# A nanobody meets a multi-ubiquitin domain-containing protein

Let's begin with a leucine. It sits in a loop of our target, a multi-ubiquitin domain-containing protein from Burkholderia ubonensis, and offers both a greasy side chain to lean against and a backbone open to hydrogen bonding. Beside it lies a short helix, and beyond that are strands and more loops.

Here is the target: MDEQQVVDVAGGNEHHPVSIAVEVNDERVVLNERRVTGSQIKATAIAQAVPIQLSFQLILKRPGEASKVIGDDEAVTVHDGMVFKAIPADDNS

And here is our starting binder, a nanobody of 112 residues: EVQLVESGGGLVQAGGSLRLSCVASGIKIGNRLMAWYRQPPGNERDWVATIFYDFTLYADSVKGRFTVSRDNAKNTLYLQMNSLEPEDTATYYCWDYAEDIWGQGTLVTVSS

Here is the predicted structure of the unmutated complex.
């Protein structure tokens, strides 16, 4: 597990791009915003070729803590190294 | 017969701007997840920008220079490309997530 911060680009002008690297289903996904919704995390992962669907349930994994379901409209403040799982939302009933 | 048709490509000098259009038929683009990709000559297709509702994302190489947007009344997705560089030379494609369809592409050539 890489604990190192991703070095951000600091251009010294009016543009300060945000680049936050997380994992979705063991794939690296780079987010452009610090505060994103569950659906935006999934859309970003899809854009970066992670084979998930927007309908999947997004789950935040935290070492030593209970997993948390992230709602589609629920805002999450993201940090480098956060780990998500997206699983089919099929209730399999 | 869902179809995406890109246009607006052409030859432009470095530092110039172009706006690409992707007109959809057979679907309403609405708030759908859609994206722009590009394929440089002899290379693989690379992701450029994504739009979903009002949420937009950009590849690092184009961030700050390109803007994705859409006009639902015209059923058209746009890519505004500013400060073009020779490495932006590629065939640009639009893509719709839900139908998993691509346009035929529009060629952008940026000369130095």

Numbering runs sequentially along each chain, with no antibody scheme. Every structure and every effect on binding that I describe is computed, not measured. Each mutant is made from the best design so far, which I call the parent sequence.

## Around the loop leucine

We start with p.Tyr97Gly, which is predicted to decrease the binder's affinity for the target. In the parent sequence, this CDR3 tyrosine rests against the target's Ile46 and Leu54, our loop leucine, and hydrogen-bonds to the Leu54 backbone. Glycine has no side chain for either job, which may be why the mutant cannot be placed reliably.

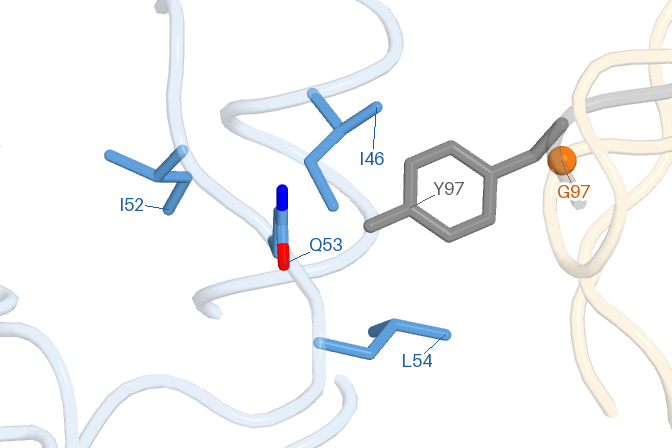
The p.Tyr97Gly edit, with the old side chain in gray, the new residue in orange, and target residues including Ile46 and Leu54 in blue. Throughout, dashed lines are the polar contacts of just the one model drawn; a bond that most other predictions lack is treated as absent in the text.

In our computational screen, p.Phe52Leu is predicted to weaken binding. The original CDR2 ring spans target Ser39 and Ala43 in the helix and Leu54 in the loop. With leucine, no dependable arrangement emerges. I infer that being hydrophobic is not enough here, and that a broad, flat ring helps.

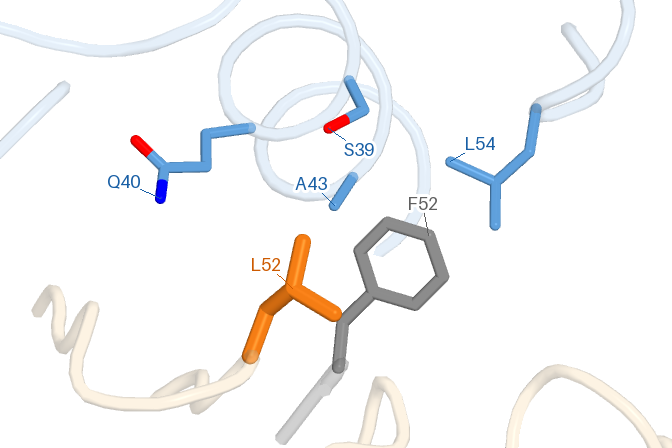
The p.Phe52Leu edit beside target Ser39, Ala43 and Leu54.

The p.Leu33Val mutant, set against the parent sequence, is a weaker binder in the model. The binder's Leu33 reaches from CDR1 to target Ala43, Ile46 and Leu54. Valine is a carbon shorter and may fall short of that nonpolar patch, though its placement is too uncertain to tell.

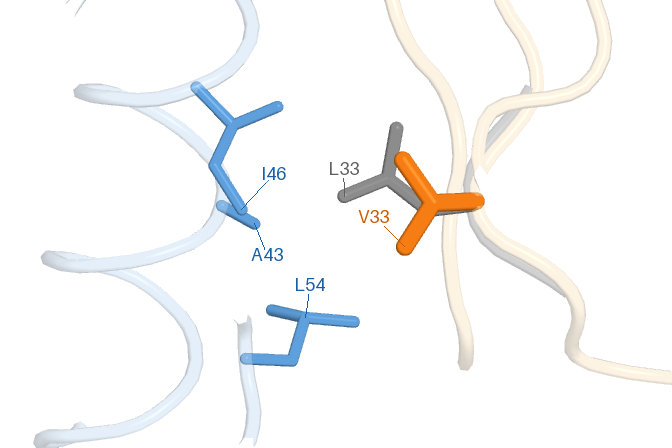
The p.Leu33Val mutant laid onto the earlier design's pose, with target Ala43, Ile46 and Leu54.

## Along the helix and its flanks

Now we compare p.Thr50Val with the parent sequence, and its predicted binding is far better. Both the old and the new CDR2 side chain touch target Ala47, and elsewhere the binder's Leu57 picks up target Leu31. Valine keeps threonine's shape but trades a hydroxyl for a methyl, so the likely benefit is a nonpolar partner for the alanine. We carry Val50 forward.

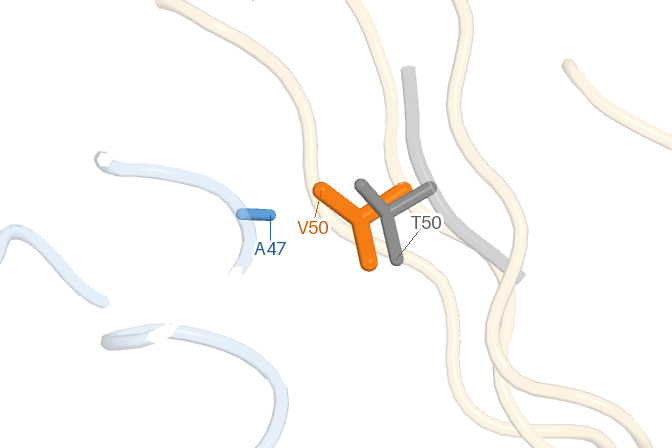
The p.Thr50Val edit next to target Ala47.

According to the prediction, p.Phe55Leu binds far worse than this new parent sequence. The CDR2 phenylalanine lies across target Glu33, Val36 and Gln40, where loop, strand and helix meet. The mutant has no trustworthy docking position, perhaps because leucine covers too little of that junction.

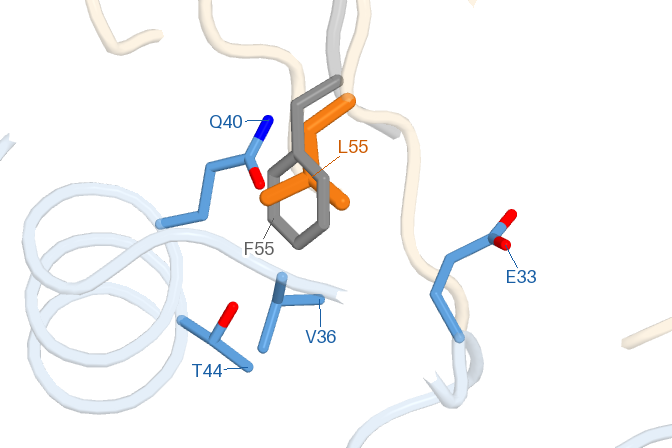
The p.Phe55Leu edit among target Glu33, Val36, Gln40 and Thr44.

Versus the parent sequence, p.Tyr97Leu is expected to bind far worse. Leucine could in principle offer target Ile46 and Leu54 a greasy surface, but the modelled complex becomes unreliable. As with glycine, both the ring and the hydroxyl are gone, so we cannot say which matters more.

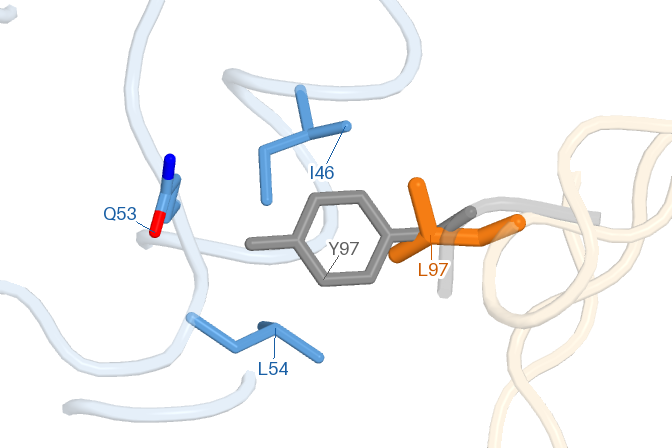
The p.Tyr97Leu edit with target Ile46, Gln53 and Leu54.

Also within CDR3, p.Trp95Leu sharply decreases the computed affinity. In the parent sequence, the tryptophan leans on target Ile46 in the helix, while the mutant finds no convincing fit. Presumably the large indole fills space that leucine leaves empty.

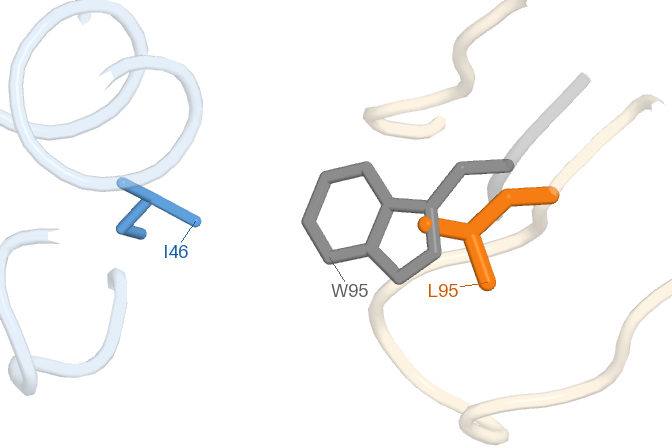
The p.Trp95Leu edit beside target Ile46.

Back in CDR1, our screen predicts that p.Leu33Tyr greatly weakens binding. Leucine's fit against target Ala43, Ile46 and Leu54 gives way to an uncertain complex. Since the smaller valine and the larger, more polar tyrosine both lose, I suspect this spot is particular about size and shape.

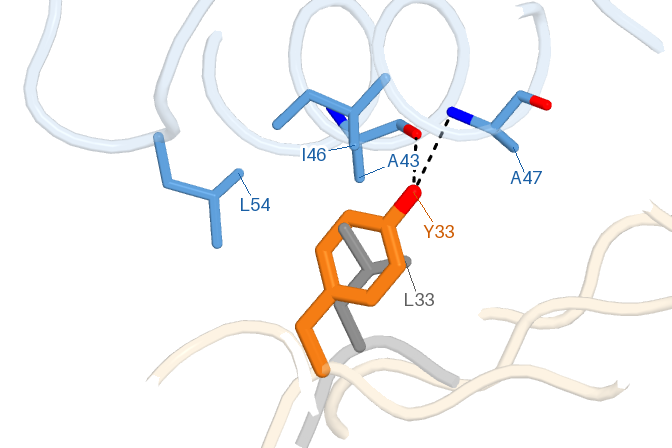
The p.Leu33Tyr edit near target Ala43, Ile46, Ala47 and Leu54.

## From the strand edge across the helix

The p.Leu57Ile/p.Tyr58Gly/p.Tyr97Gln mutant, set against the parent sequence, is modelled as a much weaker binder. In CDR2, isoleucine keeps leucine's contacts with target Leu31 and Asn32 but loses Thr44. Where the binder's Tyr58 makes a backbone hydrogen bond to Asn32, glycine only grazes that residue, perhaps because it loosens the chain. In CDR3, glutamine scarcely reaches target Ile46 and Leu54 and lacks tyrosine's hydrogen bond. Any of these losses could contribute.

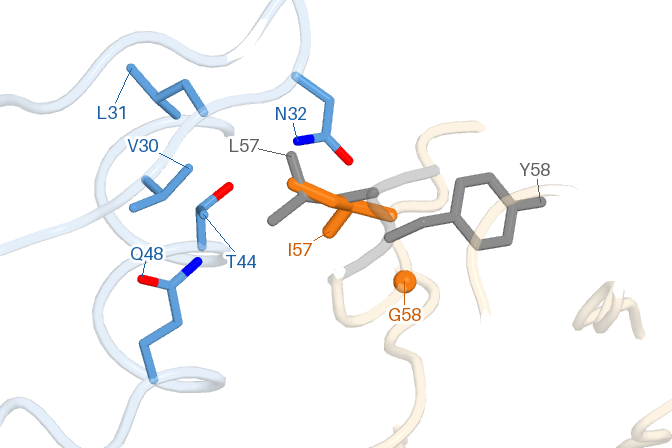
The p.Leu57Ile/p.Tyr58Gly edits with target Leu31, Asn32 and Thr44.

Next we weigh p.Val50Tyr against the parent sequence, and its computed binding is far worse. Valine sits against target Ala47, whereas the tyrosine mutant cannot be positioned with any assurance. A bulky, rigid ring probably crowds the helix.

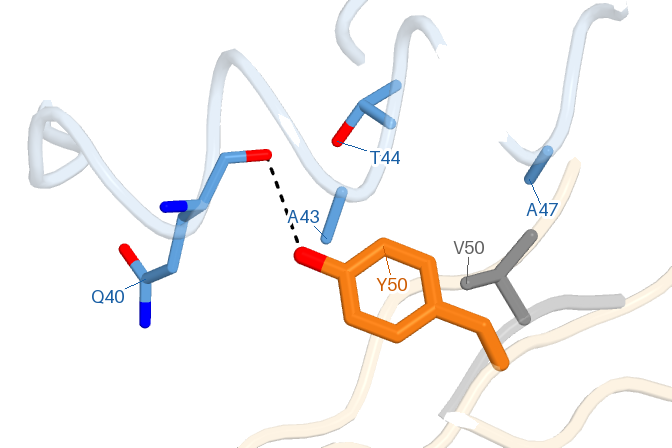
The p.Val50Tyr edit beside target Gln40, Ala43, Thr44 and Ala47.

According to the prediction, p.Lys28Asn/p.Val50Met/p.Phe52Tyr binds better than the parent sequence. Methionine extends valine's contact with target Ala47 to Ala43 and Thr44, plausibly because a flexible chain can follow the helix. The binder's Tyr52 keeps phenylalanine's partners, target Ser39, Ala43 and Leu54. Position 28 in CDR1 makes no lasting contact before or after, and the binder's Leu33 lets go of Leu54. Methionine is a tempting explanation, but no mutant isolates it. All three edits go forward.

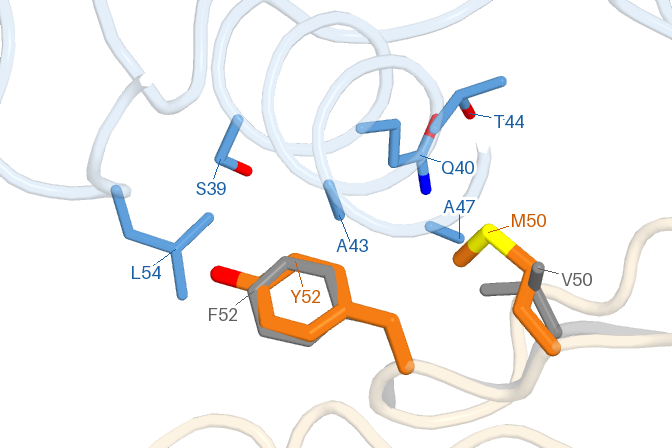
The p.Val50Met/p.Phe52Tyr edits with target Ser39, Ala43, Thr44, Ala47 and Leu54.

Versus that updated parent sequence, p.Gly30Ala/p.Tyr52Phe/p.Tyr97Glu is predicted to bind far worse. Neither glycine nor alanine at CDR1 position 30 engages the target consistently. The restored Phe52 keeps tyrosine's contacts and adds target Gln40. Glutamate at 97 retains only target Leu54, giving up Ile46, Gln53 and the hydrogen bond. Elsewhere, the binder's Leu33 regains Leu54, but its Tyr58 and Lys63 lose hydrogen bonds to target Asn32 and the Val18 backbone, respectively. I suspect the charge beside a nonpolar patch, although the edits are not separated.

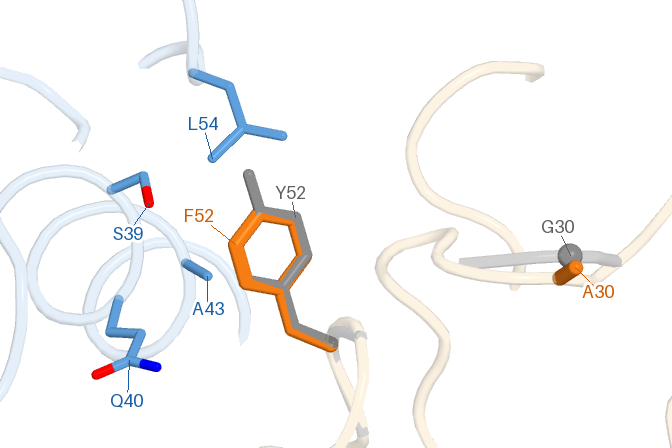
The p.Gly30Ala/p.Tyr52Phe edits with target Ser39, Gln40, Ala43 and Leu54.

## Around the target's Asn32 and Glu33

Within the binder, p.Leu57Tyr/p.Tyr58Val/p.Tyr97Gly greatly decreases predicted affinity. The original CDR2 pair meets target Leu31, Asn32 and Thr44, while the CDR3 tyrosine holds the region around target Leu54. The mutant's placement is too doubtful for us to read new contacts. Glycine at 97 already loses on its own in an earlier parent sequence, so we learn little about the other edits.

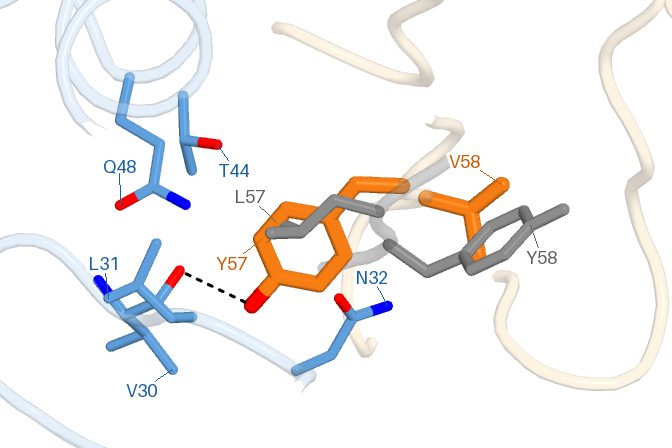
The p.Leu57Tyr/p.Tyr58Val edits near target Leu31, Asn32 and Thr44.

In our screen, p.Leu57Gln is predicted to strengthen binding. Glutamine gives up leucine's contact with target Leu31, stays against Asn32 and Thr44, and adds a hydrogen bond to the Asn32 backbone. This edge of the site is fairly polar, so an amide that pairs with the backbone plausibly suits it better than hydrocarbon alone. Gln57 joins the parent sequence.

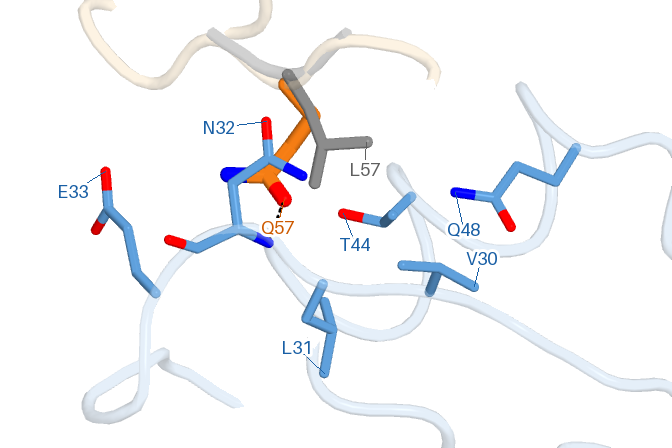
The p.Leu57Gln edit among target Leu31, Asn32, Glu33 and Thr44.

The p.Leu33Gly/p.Phe55Asp/p.Tyr58Phe mutant, set against the parent sequence, is expected to be a much weaker binder. No reliable complex emerges, so we reason from the old contacts. Glycine removes the side chain touching target Ala43 and Ile46, and aspartate puts a negative charge where a ring meets target Glu33, Val36 and Gln40. Phenylalanine could in principle keep the backbone bond to target Asn32, but we cannot apportion the loss.

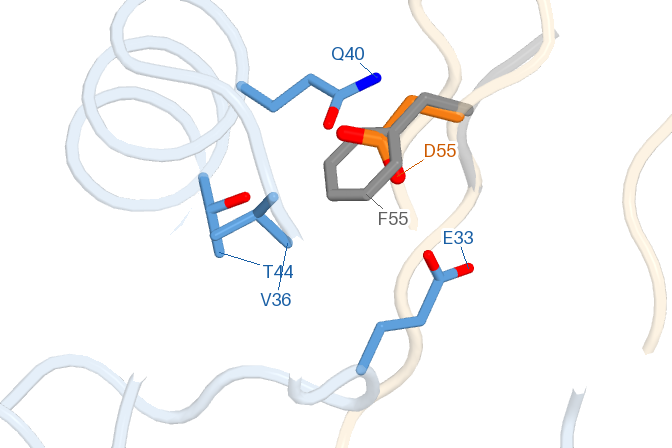
The p.Phe55Asp edit, with the mutant laid onto the earlier design's pose, near target Glu33, Val36 and Gln40.

When p.Met50Phe/p.Phe55Tyr/p.Tyr58Phe is compared with the parent sequence, its predicted binding is far worse. Yet the binder's Phe50 still touches target Ala43, Thr44 and Ala47, its Tyr55 still covers target Glu33, Val36 and Gln40, and its Leu33 regains target Leu54. What disappears is hydrogen bonding: the binder's Phe58 merely brushes target Asn32, and framework Asp60 loses its bond to target Ser19. Perhaps the bulkier side chains nudge this edge out of position, but the contacts don't identify the edit responsible.

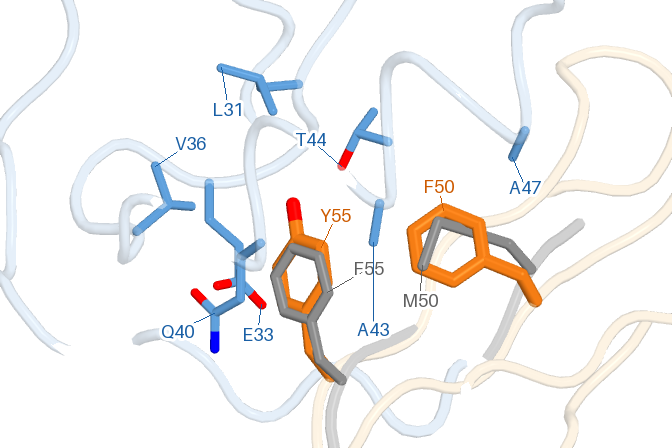
The p.Met50Phe/p.Phe55Tyr edits with target Glu33, Val36, Gln40, Ala43, Thr44 and Ala47.

## The whole interface

Our best design overall carries p.Lys28Asn/p.Thr50Met/p.Phe52Tyr/p.Leu57Gln, and it is predicted to bind far better than the start, with a confidently modelled interface.

Here is its sequence: EVQLVESGGGLVQAGGSLRLSCVASGINIGNRLMAWYRQPPGNERDWVAMIYYDFTQYADSVKGRFTVSRDNAKNTLYLQMNSLEPEDTATYYCWDYAEDIWGQGTLVTVSS

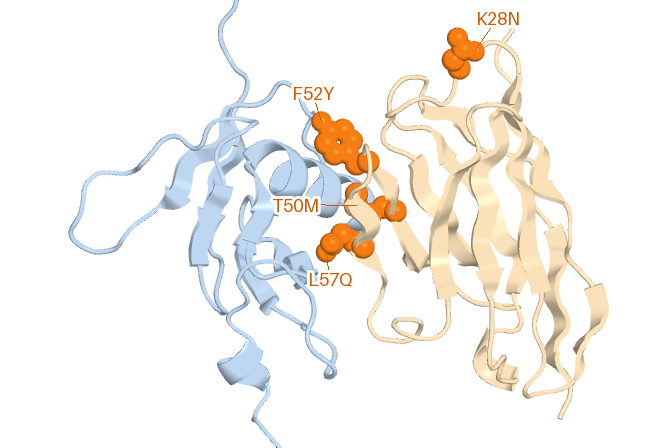
The final complex, with the target in pale blue, the binder in pale orange, and side chains that differ from the start as orange spheres.

So what does this target want? Over its helix and Leu54, the predictions favor a closely fitted, largely hydrophobic binder surface: leucine at 33, an aromatic ring at 52, tryptophan at 95, and a tyrosine at 97 that also bonds to the target's backbone. Facing target Ala47, they favor a nonpolar side chain without a ring at 50, either valine or, alongside its companion edits, methionine. Phenylalanine at 55 covers the junction of helix and strand.

Toward the rim, they favor hydrogen bonds. The binder's Gln57 and the backbone of its Tyr58 engage target Asn32. Framework Tyr37, Asp60 and Lys63 bond to target Ala47, Ser19 and Val18, respectively, and framework Trp47 rests on target Ala47 and Gln48, though no mutant tests these framework positions.

The predictions argue against trading the rings at binder positions 52, 55, 95 or 97 for leucine, against shrinking or enlarging 33, and against tyrosine at 50. More tentatively, since these edits only come in combination, they discourage phenylalanine at 50, acidic side chains at 55 or 97, and replacing Tyr58.